# Mutations in a nanobody modelled against a Lachnospiraceae acyltransferase

The target is an acyltransferase from Lachnospiraceae, or possibly one domain of it. The site is a patch of short strands and adjoining loops, with aromatic, polar and acidic side chains. All structures and outcomes described here are computational predictions of the interface, not measurements.

Target sequence: MENAAYISPKCFFGSNKMHFGKGTFINYASFFDGSADIWIGGNCNIGMDCRFITGTHLIEDPSRRAGRYIAEPINIGNGCWIGAGVTILPGVTIGDGTVIGAGAVVTSNCENNSIYAGVPAKLIRRID

Starting nanobody sequence: EVQLVESGGGLVQAGGSLRLSCVASGIDIEDKVMAWYRQPPGNERDWVATILEDQSDYADSVKGRFTVSRDNAKNTLYLQMNSLEPEDTATYYCWDASNIIWGQGTLVTVSS

Computed backbone of the complex, before any changes:
């Protein structure tokens, strides 16, 4: 990692596919799944105990519901604030300047400059 | 309004090279997550390459042949494509992950 991204102790990195921009701060004990790339832009604050999940399975045959393995990247823009205990699912993009409330499960893309919260995360309001 | 405009596509023989450009307006691309995708005829869009600052990664099918770069002064993203193969035939799209927007695409056709 180049330039001033700060990573607190006890984070798990499942591969070398983690890319953090300048000034980003990653708090304790966050989990980064290594199945596909995770891109986090600059000047983000990532809360403790977050989970970035890039691997999943298609829902298939009743004899084994977890079918074909797939991996999709996570993309987080610049200046985002990800609350503690947030889980982000494969393929999610979070636009610049967006805030995700603590404990949320982000299942779909989040617009820029907005606040999302809940399980599943929903738009609470836009911010200037 | 944010816009991404791709250019540089065309017809090229296998083994040849092309350089694609993506000019951004309405945003600065410096320090943003930017990507190239491609859509082969009759297929879904496939990821090609992503860049963040001086960090980049590539799809396995193009590693060693394609290079993503950008020129912040010109607000332009590039894809240098070398050793082109017929399987590289596709419409190539520029993508700004940070604002979740796509360009209009530029067609690349590689003849055998």
């Amino acid at each position: 990692m180049e330039n001033a991204a700060y990573i607190s102790p006890k984070c798990f990195f499942g591969s070398n596919k983690m890319h953090f921009g300048k000034g980003t701060f990653i708090n304790y004990a966050s989990f980064f799944d290594g199945s596909a790339d995770i891109w986090i832009g600059g000047n983000c604050n990532i809360g403790m105990d977050c989970r970035f999940i890039t691997g999943t399975h298609l829902i298939e045959d009743p004899s084994r519901r977890a079918g074909r393995y797939i991996a999709e990247p996570i993309n987080i823009g610049n200046g985002c604030w990800i609350g503690a205990g947030v889980t982000i699912l494969p393929g999610v993009t979070i636009g610049d300047g967006t805030v995700i409330g603590a404990g949320a499960v982000v299942t779909s893309n989040c617009e820029n400059n907005s606040i999302y919260a809940g399980v599943p995360a929903k738009l609470i309001r836009r911010i200037d | 309004e944010v816009q991404l405009v791709e250019s540089g596509g065309g017809l090229v023989q296998a083994g040849g090279s092309l350089r694609l450009s993506c000019v951004a307006s309405g945003i600065d691309i410096e320090d943003k997550v930017m990507a190239w995708y491609r859509q082969p005829p009759g297929n879904e869009r496939d990821w090609v390459a992503t860049i963040l600052e001086d960090q980049s990664d590539y799809a396995d099918s193009v590693k060693g042949r394609f290079t993503v770069s950008r020129d912040n002064a010109k607000n332009t993203l590039y894809l240098q494509m070398n050793s082109l193969e017929p399987e590289d035939t596709a419409t190539y799209y520029c993508w700004d992950a940070s604002n979740i927007i796509w360009g209009q695409g530029t067609l690349v056709t590689v003849s055998s």

Residues are numbered sequentially along each chain, without an antibody numbering scheme. In the starting model, CDR2 lies against target H19 to K22, D37, W39 and G41. CDR1 reaches target W39, N78 and D96, and CDR3 meets N75, T93 and D96. Each mutant is made from the best design so far and compared with it.

## 1. S98H

Binder S98, in CDR3, hydrogen-bonds to target D96. Carrying S98H, the nanobody is probably a weaker binder than the starting design. Its placement on the target is uncertain, so no new contacts can be assigned. The bulkier imidazole may be unable to reproduce the short-range bond that a hydroxyl makes to the carboxylate.

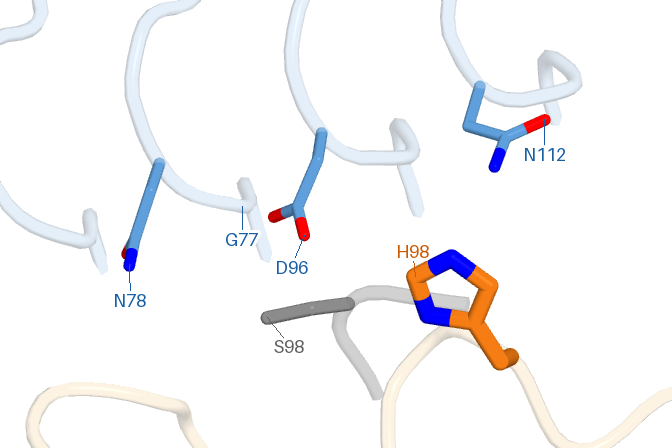
S98H overlaid on the earlier pose near target G77, N78, D96 and N112, with the old side chain gray, the new one orange and target residues blue. Only one of the repeated predictions is pictured each time, with dashes for its possible hydrogen bonds; some don't hold up in repeat predictions, and the text doesn't count them.

## 2. D57W

Binder D57, in CDR2, rests against target W39 and D37, close to the latter's like charge. With D57W, predicted affinity for the target falls sharply. The model gives no reliable arrangement of the complex. Removing a charge repulsion should help in principle, but the large indole may cost more in fit than it saves.

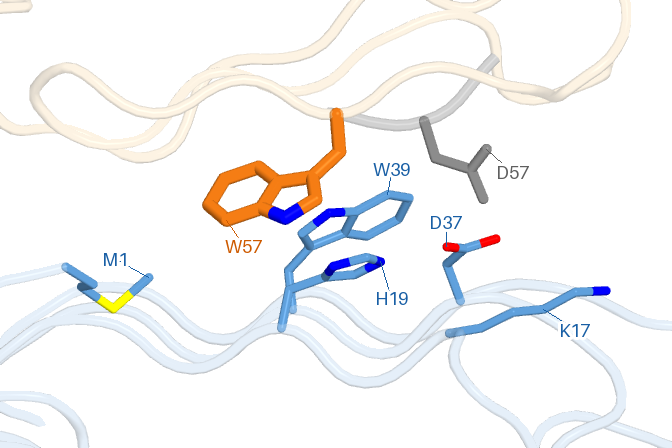
D57W with target K17, H19, D37 and W39.

## 3. I51R

Binder I51, in CDR2, only grazes target W39. If the binder takes on I51R, its engagement with the target will likely be impaired. The mutant cannot be placed with confidence, and so slight an original contact does not explain the loss. This isoleucine typically faces into the nanobody fold, where a charge could unsettle the loop.

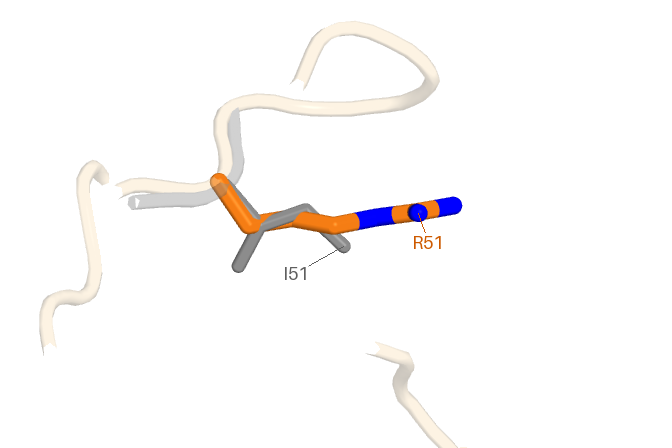
I51R, with no target residue near enough to be drawn.

## 4. I100H

Binder I100, in CDR3, lies against target T93. Upon I100H, the complex is predicted to form less readily. No dependable binding geometry emerges. A flat, polar ring may be a poorer partner for the threonine than an aliphatic side chain.

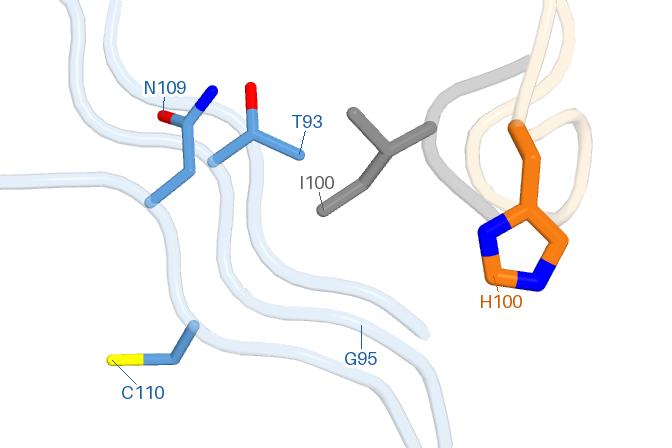
I100H overlaid on the earlier pose near target T93, G95, N109 and C110.

## 5. V33I

Binder V33, in CDR1, sits against the indole of target W39. When V33I is introduced, predicted binding improves greatly. I33 touches the same tryptophan, so the gain does not come from a new partner. Isoleucine keeps valine's branch at the β-carbon and adds one carbon, which probably fills the space beside the ring more completely. V33I is carried forward.

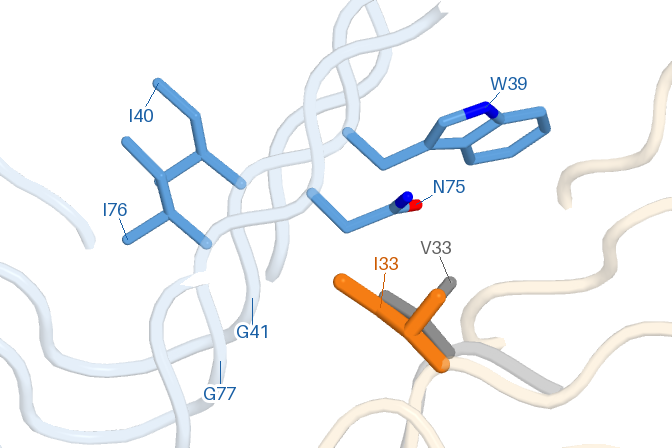
V33I with target W39, I40, G41 and N75 to G77.

## 6. I33L

Binder I33 now supplies that CDR1 contact with target W39. Carrying I33L, the nanobody is probably a far weaker binder than the best design so far. Its position on the target is unresolved. Leucine matches isoleucine in size and is similarly hydrophobic, but it branches one carbon farther out, which suggests that shape matters here.

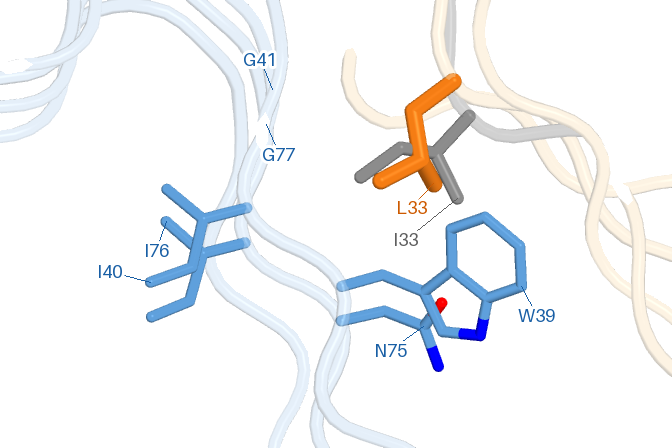
I33L with target W39, I40, G41 and N75 to G77.

## 7. L52W

Binder L52, in CDR2, nestles among target H19, F20, W39 and G41. With L52W, computed affinity is much worse. The prediction does not settle on a trustworthy complex. A rigid double ring is plausibly too large for the space that leucine occupies.

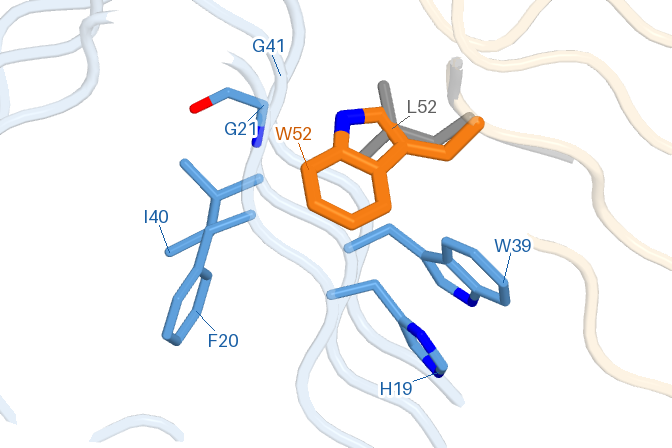
L52W overlaid on the earlier pose near target H19 to G21 and W39 to G41.

## 8. L52F

L52F puts a smaller aromatic ring in place of the binder leucine that touches target H19, F20, W39 and G41. If the binder takes on this mutation, its engagement will likely be severely impaired.

F52 keeps W39 and G41 and reaches target G21, but leaves H19 and F20. Binder E53 loses its contacts with target G21 and K22, including the hydrogen bond to the K22 backbone. Binder Q55 gains a hydrogen bond to target H19 and a contact with W39, and framework W47 meets target P73. The ring appears to shift CDR2, and the new contacts do not seem to compensate.

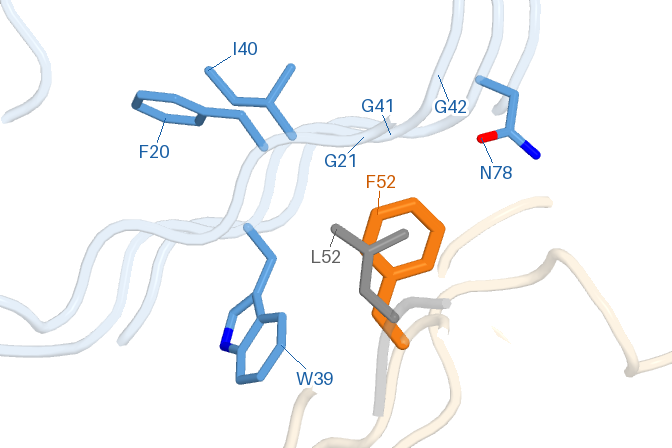
L52F with target F20, G21, W39 to G42 and N78.

## 9. I33W

I33W replaces the binder isoleucine beside target W39 with another tryptophan. Upon this mutation, the complex is expected to form far less readily. The model offers no firm orientation, and hence no evidence of ring stacking. As with leucine, the β-branch is gone, and the added bulk may also crowd the site.

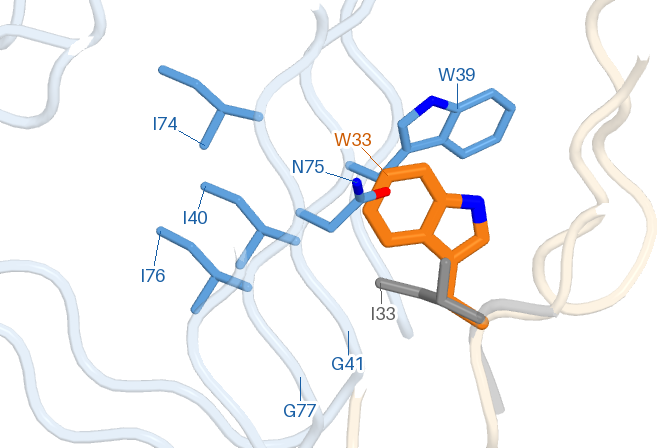
I33W overlaid on the earlier pose near target W39 to G41 and I74 to G77.

## 10. Q55T

Binder Q55, in CDR2, leans on target H19 and hydrogen-bonds to the backbone of F20. When Q55T is introduced, modelled binding is greatly weakened. The resulting geometry is too uncertain to interpret. Threonine can also form hydrogen bonds, but it is probably too short to reach the same backbone.

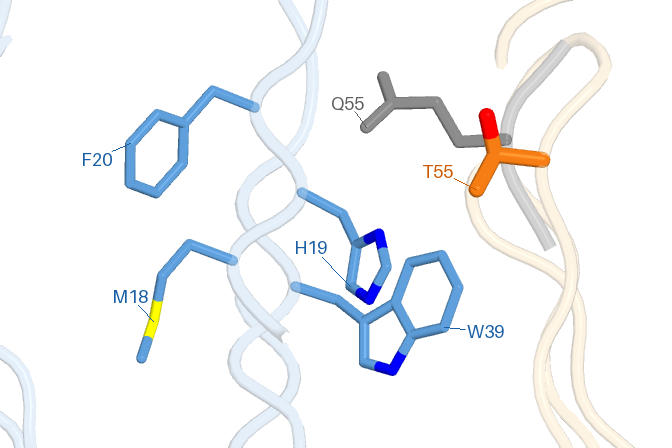
Q55T with target M18, H19, F20 and W39.

## 11. T50V

Binder T50, in CDR2, also contacts target W39. Carrying T50V, the nanobody is probably a much weaker binder than the best design so far. No convincing docked structure is obtained. Valine has nearly the shape of threonine, so the hydroxyl may matter, although the known contact does not explain why.

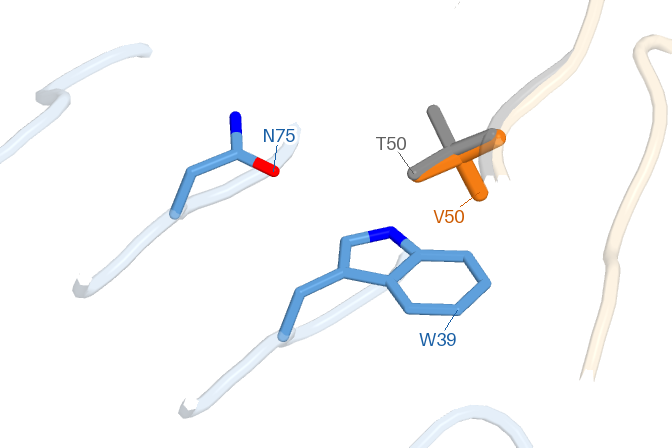
T50V overlaid on the earlier pose near target W39 and N75.

## 12. N99L

In the best design so far, binder N99 in CDR3 hydrogen-bonds to target N112. With N99L, predicted affinity drops steeply. L99, whose side chain cannot hydrogen-bond, finds no lasting contact with the target. Binder S98 also loses its backbone-to-backbone bond with target D96, and binder I100 leaves target T93. The asparagine may therefore help hold this whole stretch of CDR3 in place.

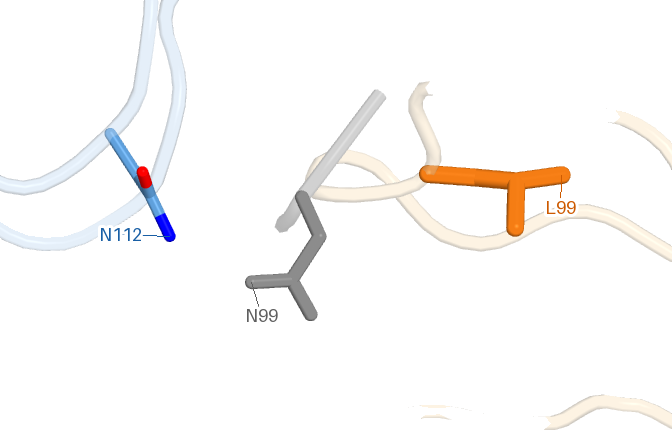
N99L with target N112.

## 13. L52R

L52R places a long, positively charged side chain where the binder leucine meets target H19, F20, W39 and G41. If the binder takes it on, engagement will likely be strongly impaired. The binding mode is left undetermined. Arginine probably fits the recess poorly, and none of those target residues offers a negative charge to balance it.

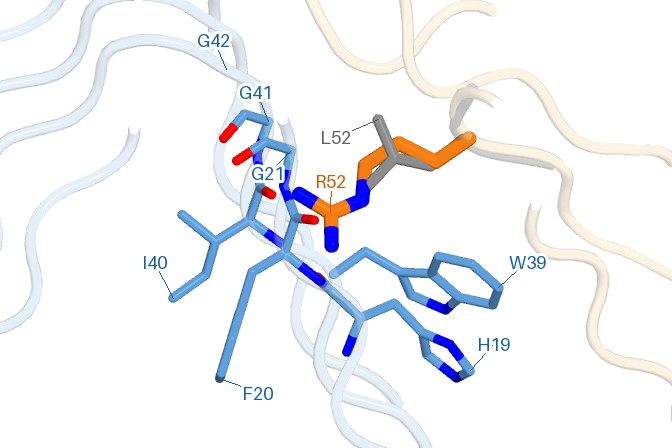
L52R overlaid on the earlier pose near target H19 to G21 and W39 to G42.

## 14. A97R

Binder A97, in CDR3, makes only glancing contact with target N75, T93, I94 and G95. Upon A97R, the complex is predicted to form much less readily.

R97 does settle against target N75, I76 and T93. However, binder W95 leaves target N75, binder S98 loses its backbone bond to target D96, and binder N99 loses its bond to target N112. The arginine seems to gain its contacts by displacing its neighbours, so light contact at a position need not mean spare room.

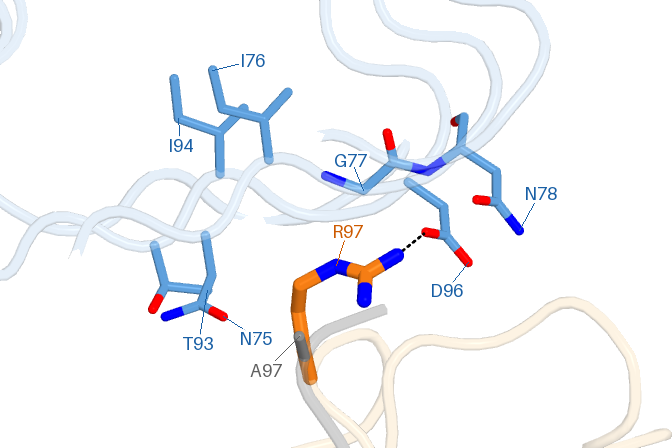
A97R with target N75 to N78, T93, I94 and D96.

## 15. L52G

L52G removes the binder side chain that lies among target H19, F20, W39 and G41. When it is introduced, computed binding is weakened by a wide margin. The model cannot locate the nanobody reliably. Glycine would leave the recess empty and may also loosen CDR2.

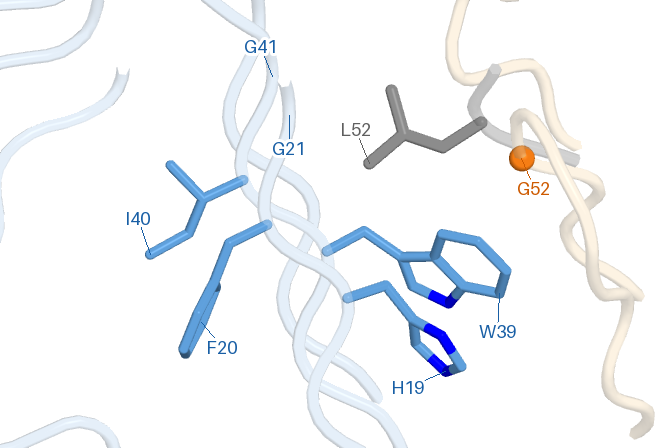
L52G with target H19 to G21 and W39 to G41.

## 16. L52V

L52V keeps an aliphatic binder residue against target H19, F20, W39 and G41, but shortens it by one carbon. Carrying L52V, the nanobody is probably a far weaker binder. The predicted arrangement is again doubtful. Hydrophobicity alone appears insufficient, perhaps because valine lacks the reach to span these residues.

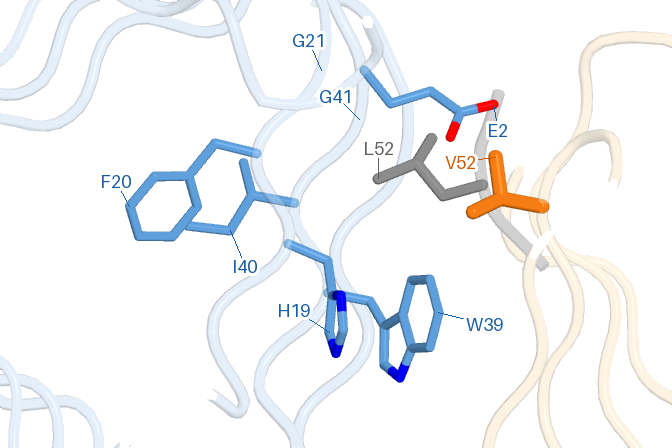
L52V with target E2, H19 to G21 and W39 to G41.

## 17. L52E

L52E swaps the binder leucine facing target H19, F20, W39 and G41 for an acid of similar size. With this mutation, expected affinity declines markedly. No well-defined complex results. Burying a carboxylate here would probably be costly, and together the mutations at this position suggest a need for both leucine's shape and its nonpolar character.

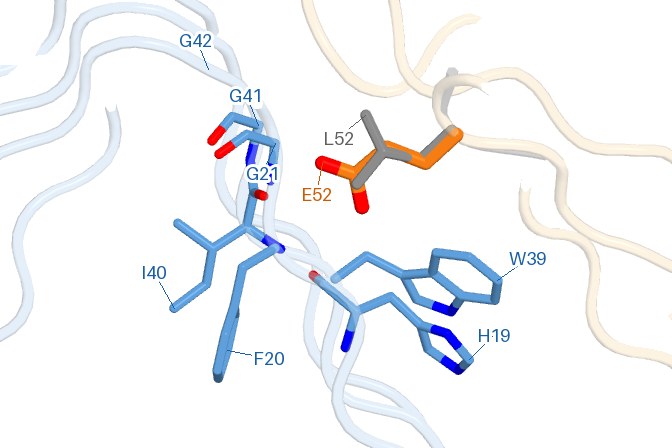
L52E overlaid on the earlier pose near target H19 to G21 and W39 to G42.

## 18. I100L

Binder I100 still rests on target T93. If the binder takes on I100L, its engagement with the target will likely be enhanced. L100 retains T93 and extends to target N109, C110 and E111. Binder I33 and A97 now pack against target N75, while binder W95 leaves it. Branching farther from the backbone probably lets leucine cover the adjacent loop while remaining nonpolar, unlike the histidine tried earlier. I100L is carried forward.

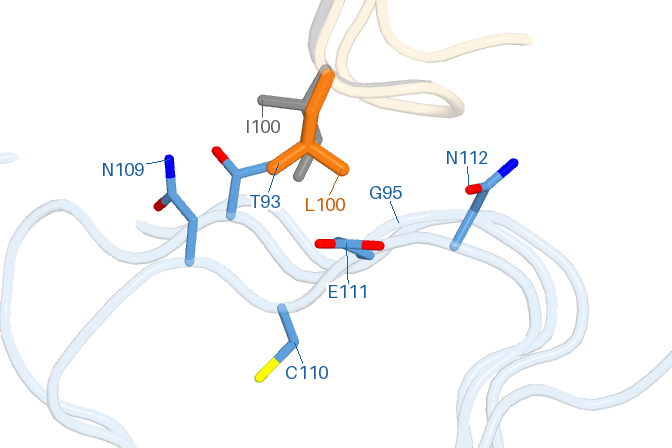
I100L with target T93, G95 and N109 to N112.

## The design and its interface

The best design overall is V33I/I100L. It is predicted to bind far better than the starting nanobody, and its interface is modelled with confidence.

Final sequence: EVQLVESGGGLVQAGGSLRLSCVASGIDIEDKIMAWYRQPPGNERDWVATILEDQSDYADSVKGRFTVSRDNAKNTLYLQMNSLEPEDTATYYCWDASNLIWGQGTLVTVSS

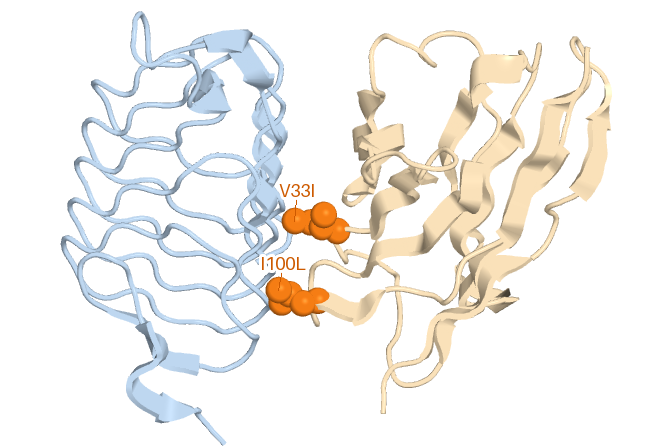
The whole final complex, with the target pale blue, the binder pale orange and the side chains that differ from the start as orange spheres.

The predictions favor closely fitted side chains around target W39, which binder I33, T50, L52 and D57 all touch. Position 33 does best with the β-branched isoleucine, position 50 prefers threonine to valine, and position 52 prefers leucine to every replacement tried. At position 100, leucine is favored for covering target T93 and N109 to E111. Isoleucine and leucine are thus not interchangeable, and the preference runs in opposite directions at 33 and 100.

Around these contacts, the models favor polar residues of suitable reach: binder Q55 for the target F20 backbone, S98 for D96 and N99 for N112. Binder D31 bonds through its backbone to target N78, K32 forms a salt bridge with D96, and E53 bonds to the K22 backbone, although these binder positions are not tested by mutation.

The predictions disfavor new aromatic rings at 33, 52, 57, 98 and 100, arginine at 51, 52 and 97, and a smaller or acidic residue at 52. Whether a small neutral residue at 57 would usefully relieve the repulsion with target D37 remains open. Above all, they favor modest changes that improve packing while leaving the hydrogen bonds of CDR2 and CDR3 intact.